# Side-chain changes in a minibinder for a Roadblock/LAMTOR2 domain

Our target was a bacterial Roadblock/LAMTOR2 domain-containing protein.

Target sequence: MYDEVHEILYELDRSKGVLGSLVVSEDGMLIASDLKVDMDEEVVAALGATIVRRFREALSRIGGDPFIEGFIEASGGNLLFSQAGPNVLIVLTERGINIGFARLKIEEARRKIEEVLK

Starting binder: MTLEELEEALEALLDAIAEAADSKRNRVRLELDDDDDSIFPIKKIRIYAAGGTSIVFVASGYKFYISIDSSSR

The two are predicted to dock like this:
């Protein structure tokens, strides 16, 4: 199961401009990762969980509809988030990537992860 | 980007959303207290929810722009 998730991340991360990806539980526990940069996986997972919690807080203030995806465009790169069942797929990218194309690849990976971890 | 910078940006986002909710507007412009030349590290945040609700946060210098859109009518 976890090897299958890692393979999904590995394939996703082959996309141009992707620096790595992680799957994090709703509690912030690292389930799987494939980071091509020298970063602490558990620190990144905790950061990602914090960000998603803040996204959910923002949505709650305006109506409380469930979070499905989000992204942050920053000077150092982009962070993309996608709800995969109870877990969250987090993807790190370089600046200047085609965001629309990245979202398509992420949706494909999200579906596979959700199926494997159901 | 650093964790501190990210948390600061997210707090600004939450403040702006609270302002939008209080004013009953879908669009709000905020200006932070700080008008020095530092560049805010986050340029855009987009959040999508089931049912078509979305939040877009865009930074221009230290001025922040929030747009809330709901396709649920």
């Amino acid at each position: 199961m976890y090897d299958e998730v890692h393979e999904i991340l590995y394939e996703l991360d082959r996309s141009k401009g992707v620096l790595g990806s992680l799957v994090v539980s709703e509690d912030g526990m690292l389930i799987a990762s494939d980071l091509k940069v020298d970063m602490d996986e558990e620190v990144v997972a905790a950061l990602g969980a914090t960000i998603v919690r803040r996204f959910r807080e923002a949505l709650s203030r305006i109506g409380g509809d469930p979070f499905i995806e989000g992204f942050i465009e920053a000077s150092g790169g982009n962070l993309l988030f996608s709800q995969a069942g109870p877990n969250v797929l987090i993807v790190l990218t370089e600046r200047g990537i085609n965001i629309g194309f990245a979202r398509l690849k992420i949706e494909e990976a999200r579906r596979k992860i959700e199926e494997v971890l159901k | 980007m650093t964790l501190e910078e990210l948390e600061e940006a997210l707090e600004a986002l939450l403040d702006a959303i609270a302002e939008a909710a209080d004013s009953k507007r879908n669009r709000v412009r905020l200006e932070l207290d700080d008008d020095d030349d530092s560049i805010f590290p986050i340029k855009k945040i987009r959040i999508y929810a089931a049912g078509g609700t979305s939040i877009v946060f865009v930074a221009s210098g230290y001025k922040f722009y929030i747009s809330i859109d709901s396709s649920s009518r």

Every structure and outcome here was predicted by computer, and nothing was measured in a lab.

## Lys43Asn and Arg46Glu

We begin on the binder's second strand, where Lys43 and Arg46 made backbone hydrogen bonds with target Glu73 and Phe71, respectively. The mutant ranked better, and both changes were kept. Those bonds survived, Asn43 settled against target Glu73, and Glu46 formed a salt bridge with target Arg103. Opposite charges plausibly helped, though either change could deserve the credit.

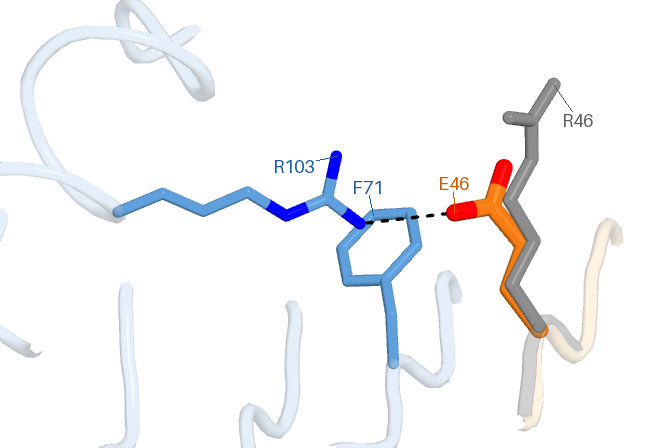
Arg46Glu beside target Phe71 and Arg103, with old side chains gray, new ones orange and target residues blue. The close-ups each come from a single predicted structure, whose polar contacts are dashed; the discussion ignores those that don't recur across predictions.

## Glu46Lys and Ser72Ile

Glu46 held that new bridge, while the binder's loop residue Ser72 hydrogen-bonded to the backbone of target Ile62. This mutant scored far below the best design so far and, like every losing mutant, was dropped. It could not be placed reliably, perhaps because lysine cannot make that bridge, nor isoleucine that side-chain bond.

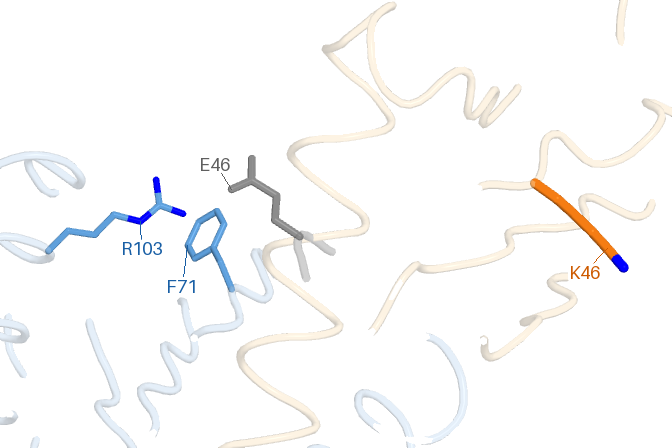
Glu46Lys laid onto the earlier pose, near target Phe71 and Arg103.

## Lys44Arg and Tyr48Lys

Along the same strand, Lys44 touched target Phe71 and bonded to Glu73, while Tyr48 lay against target Glu69. Predicted binding improved, and both changes went forward. Arg44 kept the old contacts, and Lys48 leaned toward target Ile68 with its backbone bonds intact. These contacts offered no clear explanation.

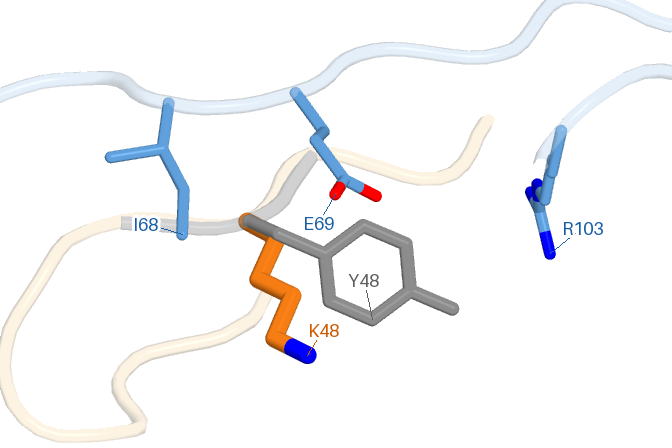
Tyr48Lys with target Ile68, Glu69 and Arg103.

## Ala9Val and Ile47Ala

Ala9, in the binder's first helix, had no lasting target contact, whereas the strand's Ile47 nestled among target Phe55, Leu59 and Phe67. The pair was predicted to be very harmful. Val9 remained outside the interface, and Ala47 no longer reached target Phe67, probably leaving this hydrophobic pocket underfilled.

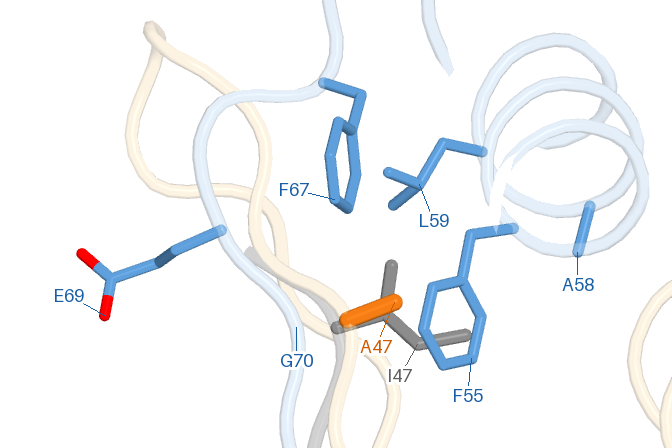
Ile47Ala among target Phe55, Leu59 and Phe67.

## Asp15Leu and Lys48Arg

The helix's Asp15 formed a salt bridge with target Arg54, and Lys48 touched target Ile68. The mutant ranked worse. Arg48 gained a bridge to target Glu69, but Leu15 lost hold of the target, so the trade may have been a poor one.

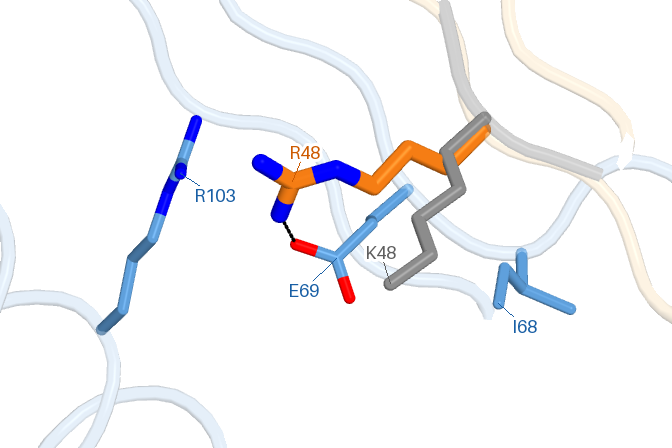
Lys48Arg with target Ile68, Glu69 and Arg103.

## Glu11Ala and Leu14Tyr

In the same helix, Glu11 paired with target Arg54, and Leu14 rested on target Arg54 and Phe55. Predicted binding was greatly reduced. Ala11 made no steady contact, Tyr14 lay against target Glu57 instead, and Asp15 lost its bridge too. Undoing both charge pairing and packing around target Arg54 was probably costly.

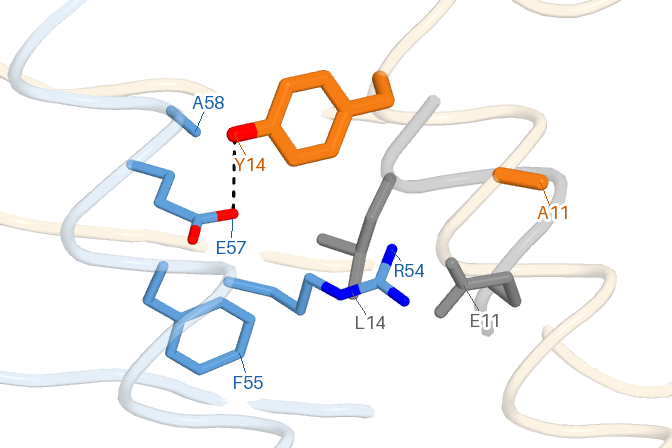
Leu14Tyr and Glu11Ala near target Arg54, Phe55 and Glu57.

## Ala9Val and Ala21Val

Ala9 was off the interface, while Ala21, farther along the helix, sat against target Arg61 and Ile62. This mutant ranked far worse. Val9 again stayed clear, Val21 only grazed those partners, and contacts shifted along the helix. Valine's branched side chain suits helices less well than alanine's, which may have mattered at either site.

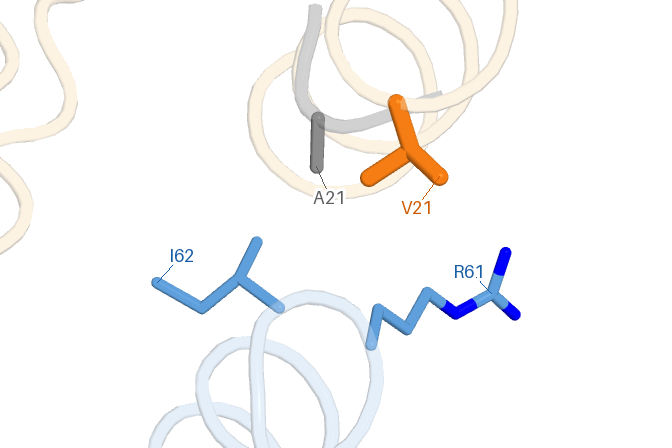
Ala21Val near target Arg61 and Ile62, with the old binder laid onto the new pose.

## Glu7Asp and Lys48Leu

The helix's Glu7 lay on target Leu47, and the strand's Lys48 on target Ile68. The mutant was predicted to bind more weakly. Leu48 shifted to target Glu69, while Asp7 paired with target Arg54 and Asp15 lost that partner. The new bridge apparently just replaced an old one.

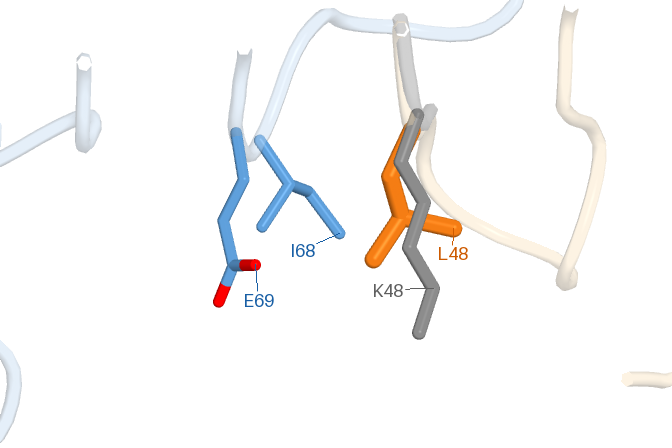
Lys48Leu beside target Ile68 and Glu69.

## Glu46Phe and Ile47Tyr

Back on the strand, Glu46 paired with target Arg103, and Ile47 filled the pocket by target Phe55. With both turned aromatic, the mutant scored far below the best design so far. No trustworthy complex emerged; lost charge and added bulk were both plausible causes.

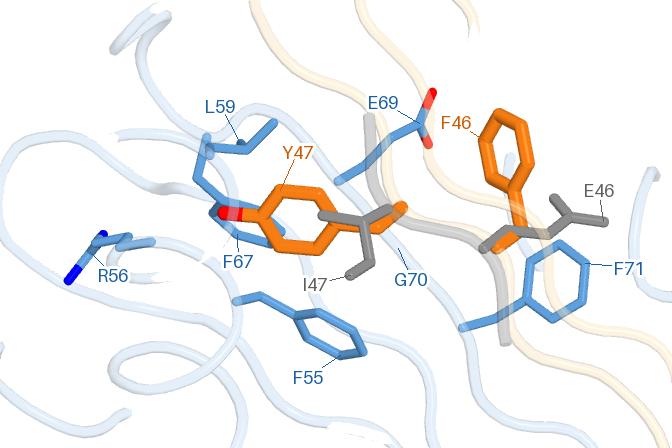
Ile47Tyr and Glu46Phe near target Phe55, Leu59, Phe67 and Phe71.

## Arg44Asp and Glu46Met

Both strand residues touched target Phe71, with Arg44 also bonded to target Glu73 and Glu46 bridged to target Arg103. Predicted binding fell sharply, and the binder's placement was uncertain. Methionine cannot form a salt bridge, and Asp44 might have repelled target Glu73.

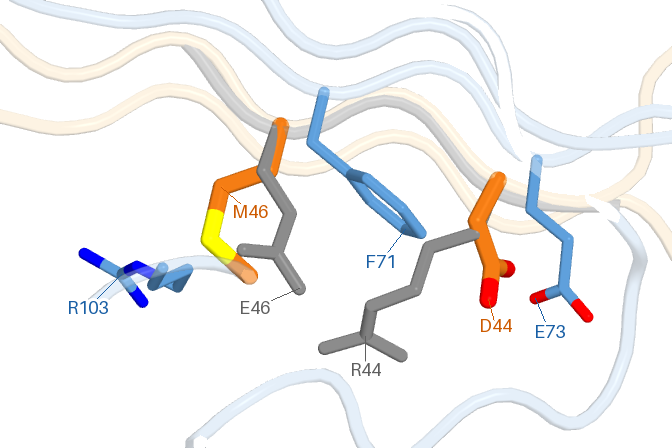
Glu46Met and Arg44Asp with target Phe71, Glu73 and Arg103.

## Ala18Asp and Ser72Asn

The helix's Ala18 rested against target Arg61, and the loop's Ser72 bonded to target Ile62. The mutant ranked far worse. Asp18 did bridge to target Arg61, but Asn72 lost its contact, and the helix's Leu10 and Leu14 each lost packing. Those losses probably outweighed the new charge pair.

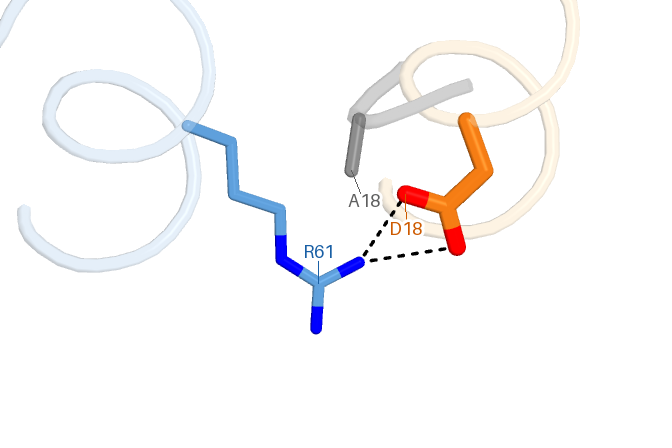
Ala18Asp beside target Arg61, with the old binder laid onto the new pose.

## Asp15Ile and Ile47Val

Here the changes fell on the helix's bridge to target Arg54 and the strand's pocket residue. Together they were predicted to be very harmful. Ile15 made no stable contact, while Val47 still reached target Phe55, Leu59 and Phe67. The missing bridge and a looser fit may both have contributed.

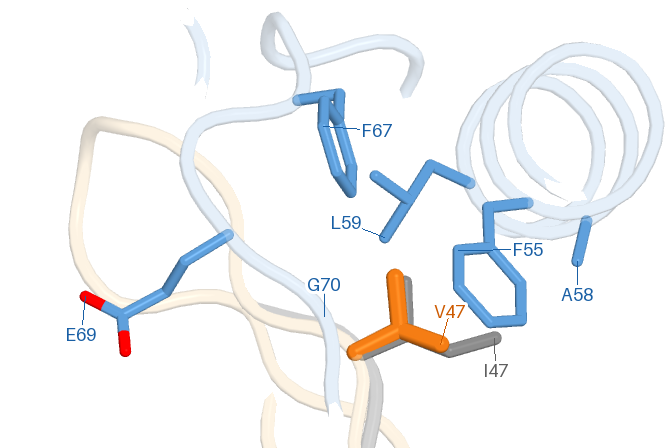
Ile47Val among target Phe55, Leu59 and Phe67.

## Glu7Lys and Ala49Gln

Glu7 touched target Leu47, and the strand's Ala49 fitted against target Leu59 and Asp65. This mutant ranked far worse and had no dependable binding position. Glutamine may have overfilled a small space, or lysine may have repelled target Arg54.

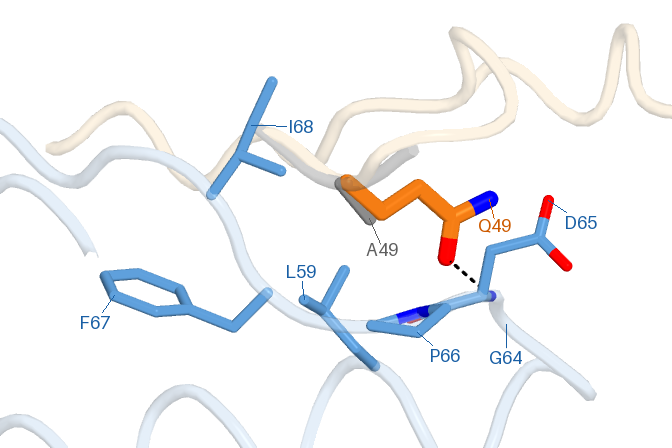
Ala49Gln near target Leu59, Asp65 and Pro66.

## Asp15Asn and Ala18Ser

These helix residues faced two target arginines, Asp15 bridging to Arg54 and Ala18 touching Arg61. The mutant was predicted to bind much more weakly. Ser18 hydrogen-bonded to target Arg61, but Asn15 lost contact. Asparagine is shaped much like aspartate, which suggested that charge mattered here.

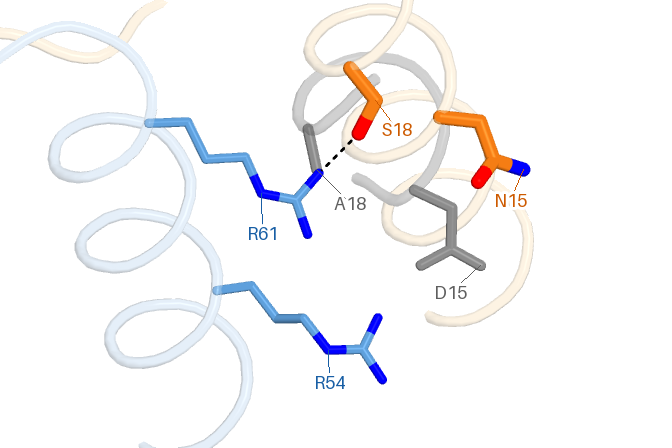
Ala18Ser and Asp15Asn with target Arg54 and Arg61.

## Pro41Leu and Asp69Lys

Pro41, in the binder's second helix, made a backbone bond with target Ser75, while Asp69, on its fourth strand, had no regular target partner. The mutant scored above the best design so far and replaced it. Leu41 kept the bond, and Lys69 stayed off the interface. Elsewhere, binder Ser70 gained a hydrogen bond to target Ile62, and binder Thr53 settled against target Asp65, so the benefit may have been indirect.

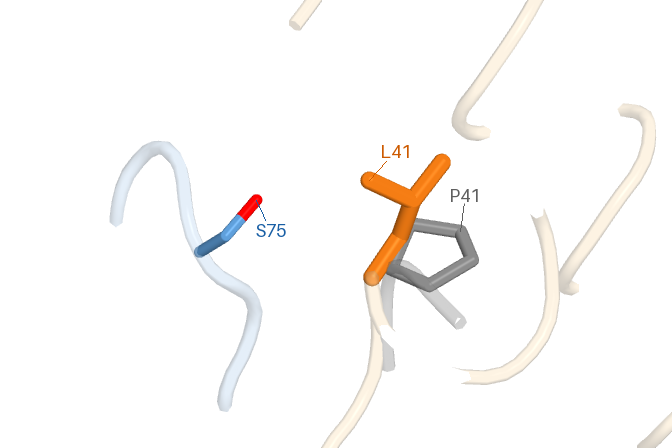
Pro41Leu beside target Ser75.

## Ala21Val and Arg44Lys

The helix's Ala21 touched target Arg61, and the strand's Arg44 met target Phe71 and Glu73. Predicted binding was reduced. Lys44 kept those contacts and Val21 added target Ile62, but binder Ala18 left target Arg61. Valine may have nudged the helix, though the lysine could not be excused.

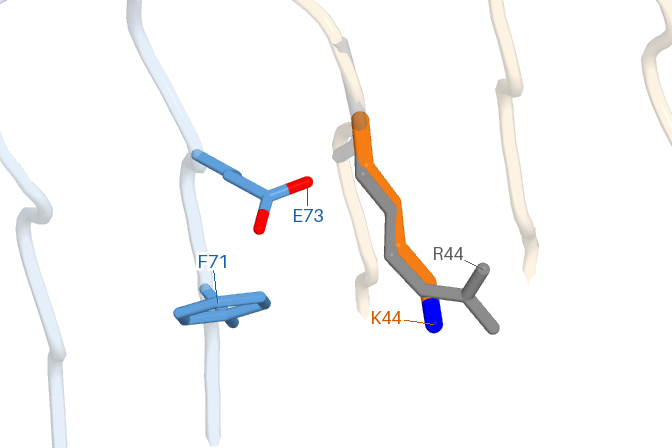
Arg44Lys with target Phe71 and Glu73.

## Leu14Glu and Ile17Leu

In the first helix, Leu14 lay against target Arg54 and Phe55, and Ile17 just brushed target Ala58. The mutant ranked far worse. Leu17 met target Ala58 more fully, and Glu14 bridged to target Arg54 but sat near target Glu57. Repulsion and lost hydrophobic packing, including binder Leu10's, were likely costs.

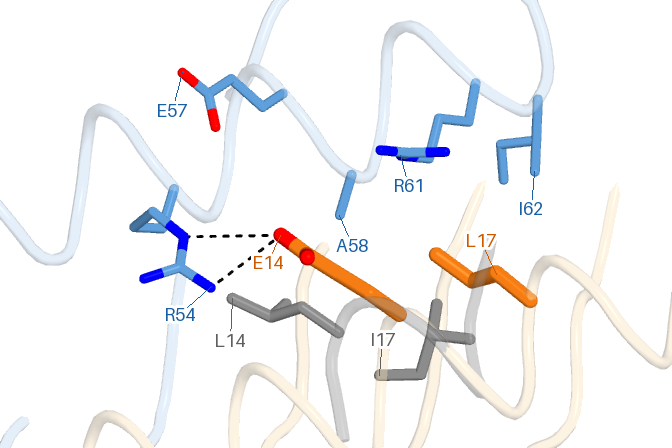
Leu14Glu and Ile17Leu near target Arg54, Glu57 and Ala58, with the old binder laid onto the new pose.

## Ile17Leu and Ala21Val

Ile17 skimmed target Ala58, and one helical turn away Ala21 touched target Arg61. This pair was predicted to be very harmful. Leu17 rested on target Ala58 and Val21 reached target Ile62, but binder Ser70, Ser72 and Arg73 all let go of that isoleucine. The reshaped helix may have displaced their loop.

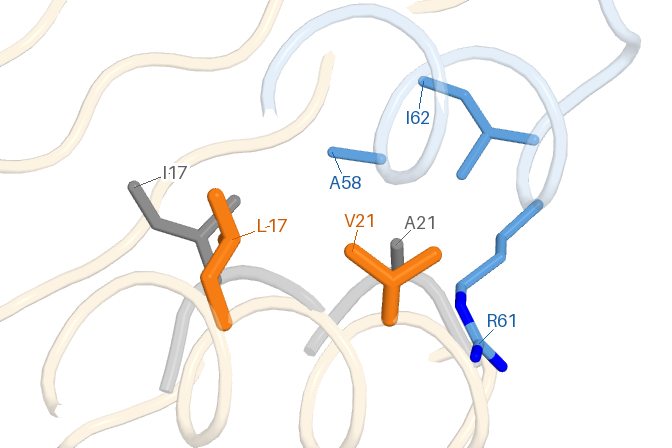
Ala21Val and Ile17Leu with target Ala58, Arg61 and Ile62.

## Glu7Gln and Ile47Tyr

Glu7 lay on target Leu47, and Ile47 occupied the hydrophobic pocket. The mutant scored far below the best design so far. Gln7 kept its contact, but Tyr47 exchanged target Phe67 for Ala58, and binder Thr53 lost its hydrogen bond to target Asp65. The ring probably fitted poorly.

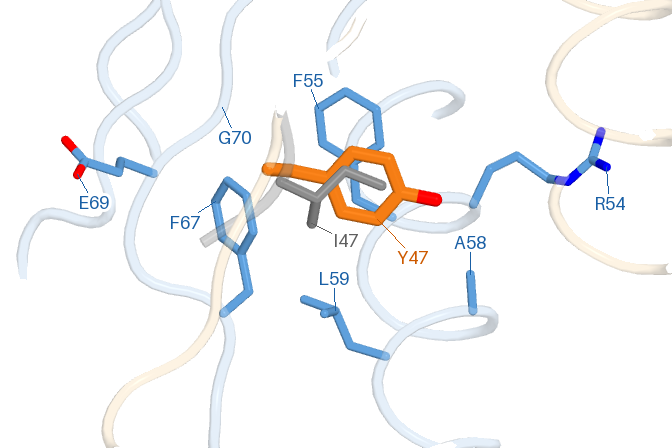
Ile47Tyr among target Phe55, Ala58, Leu59 and Phe67.

## What this target wants

The best design overall carried Lys43Asn, Arg46Glu, Lys44Arg, Tyr48Lys, Pro41Leu and Asp69Lys. It ranked far better than the start, with a confidently predicted interface.

Final binder: MTLEELEEALEALLDAIAEAADSKRNRVRLELDDDDDSIFLINRIEIKAAGGTSIVFVASGYKFYISIKSSSR

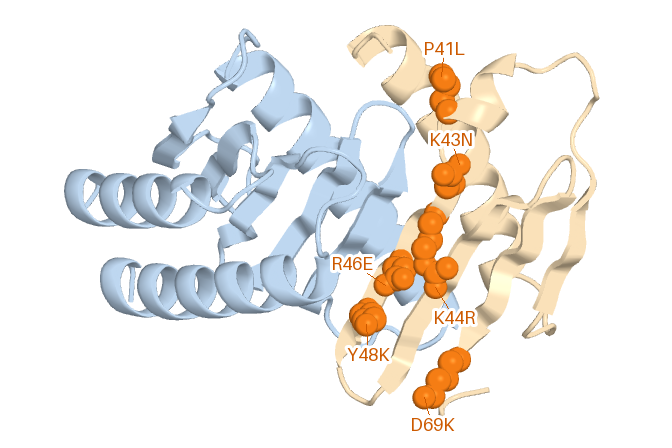
The final complex, with the target pale blue, the binder pale orange and changed side chains as orange spheres.

Changes always came in pairs, so these lessons are inferences. The predictions favored a binder strand, residues 43 to 50, paired backbone to backbone with the target's edge from Pro66 to Glu73. On it, they favored isoleucines at 45 and 47 against target Phe55, glutamate at 46 facing target Arg103, a small alanine at 49, and arginine at 44 with lysine at 48.

On the binder's helix, they favored leucines at 10 and 14, acids at 11 and 15 near target Arg54, and alanines at 18 and 21 against target Arg61. In the terminal loop, they favored serines at 70 and 72, bonded to the backbone of target Ile62.

The predictions argued against resizing binder Ile47, removing the charge of Glu46 or Asp15, enlarging the interface alanines, and buying a new salt bridge at the expense of existing packing.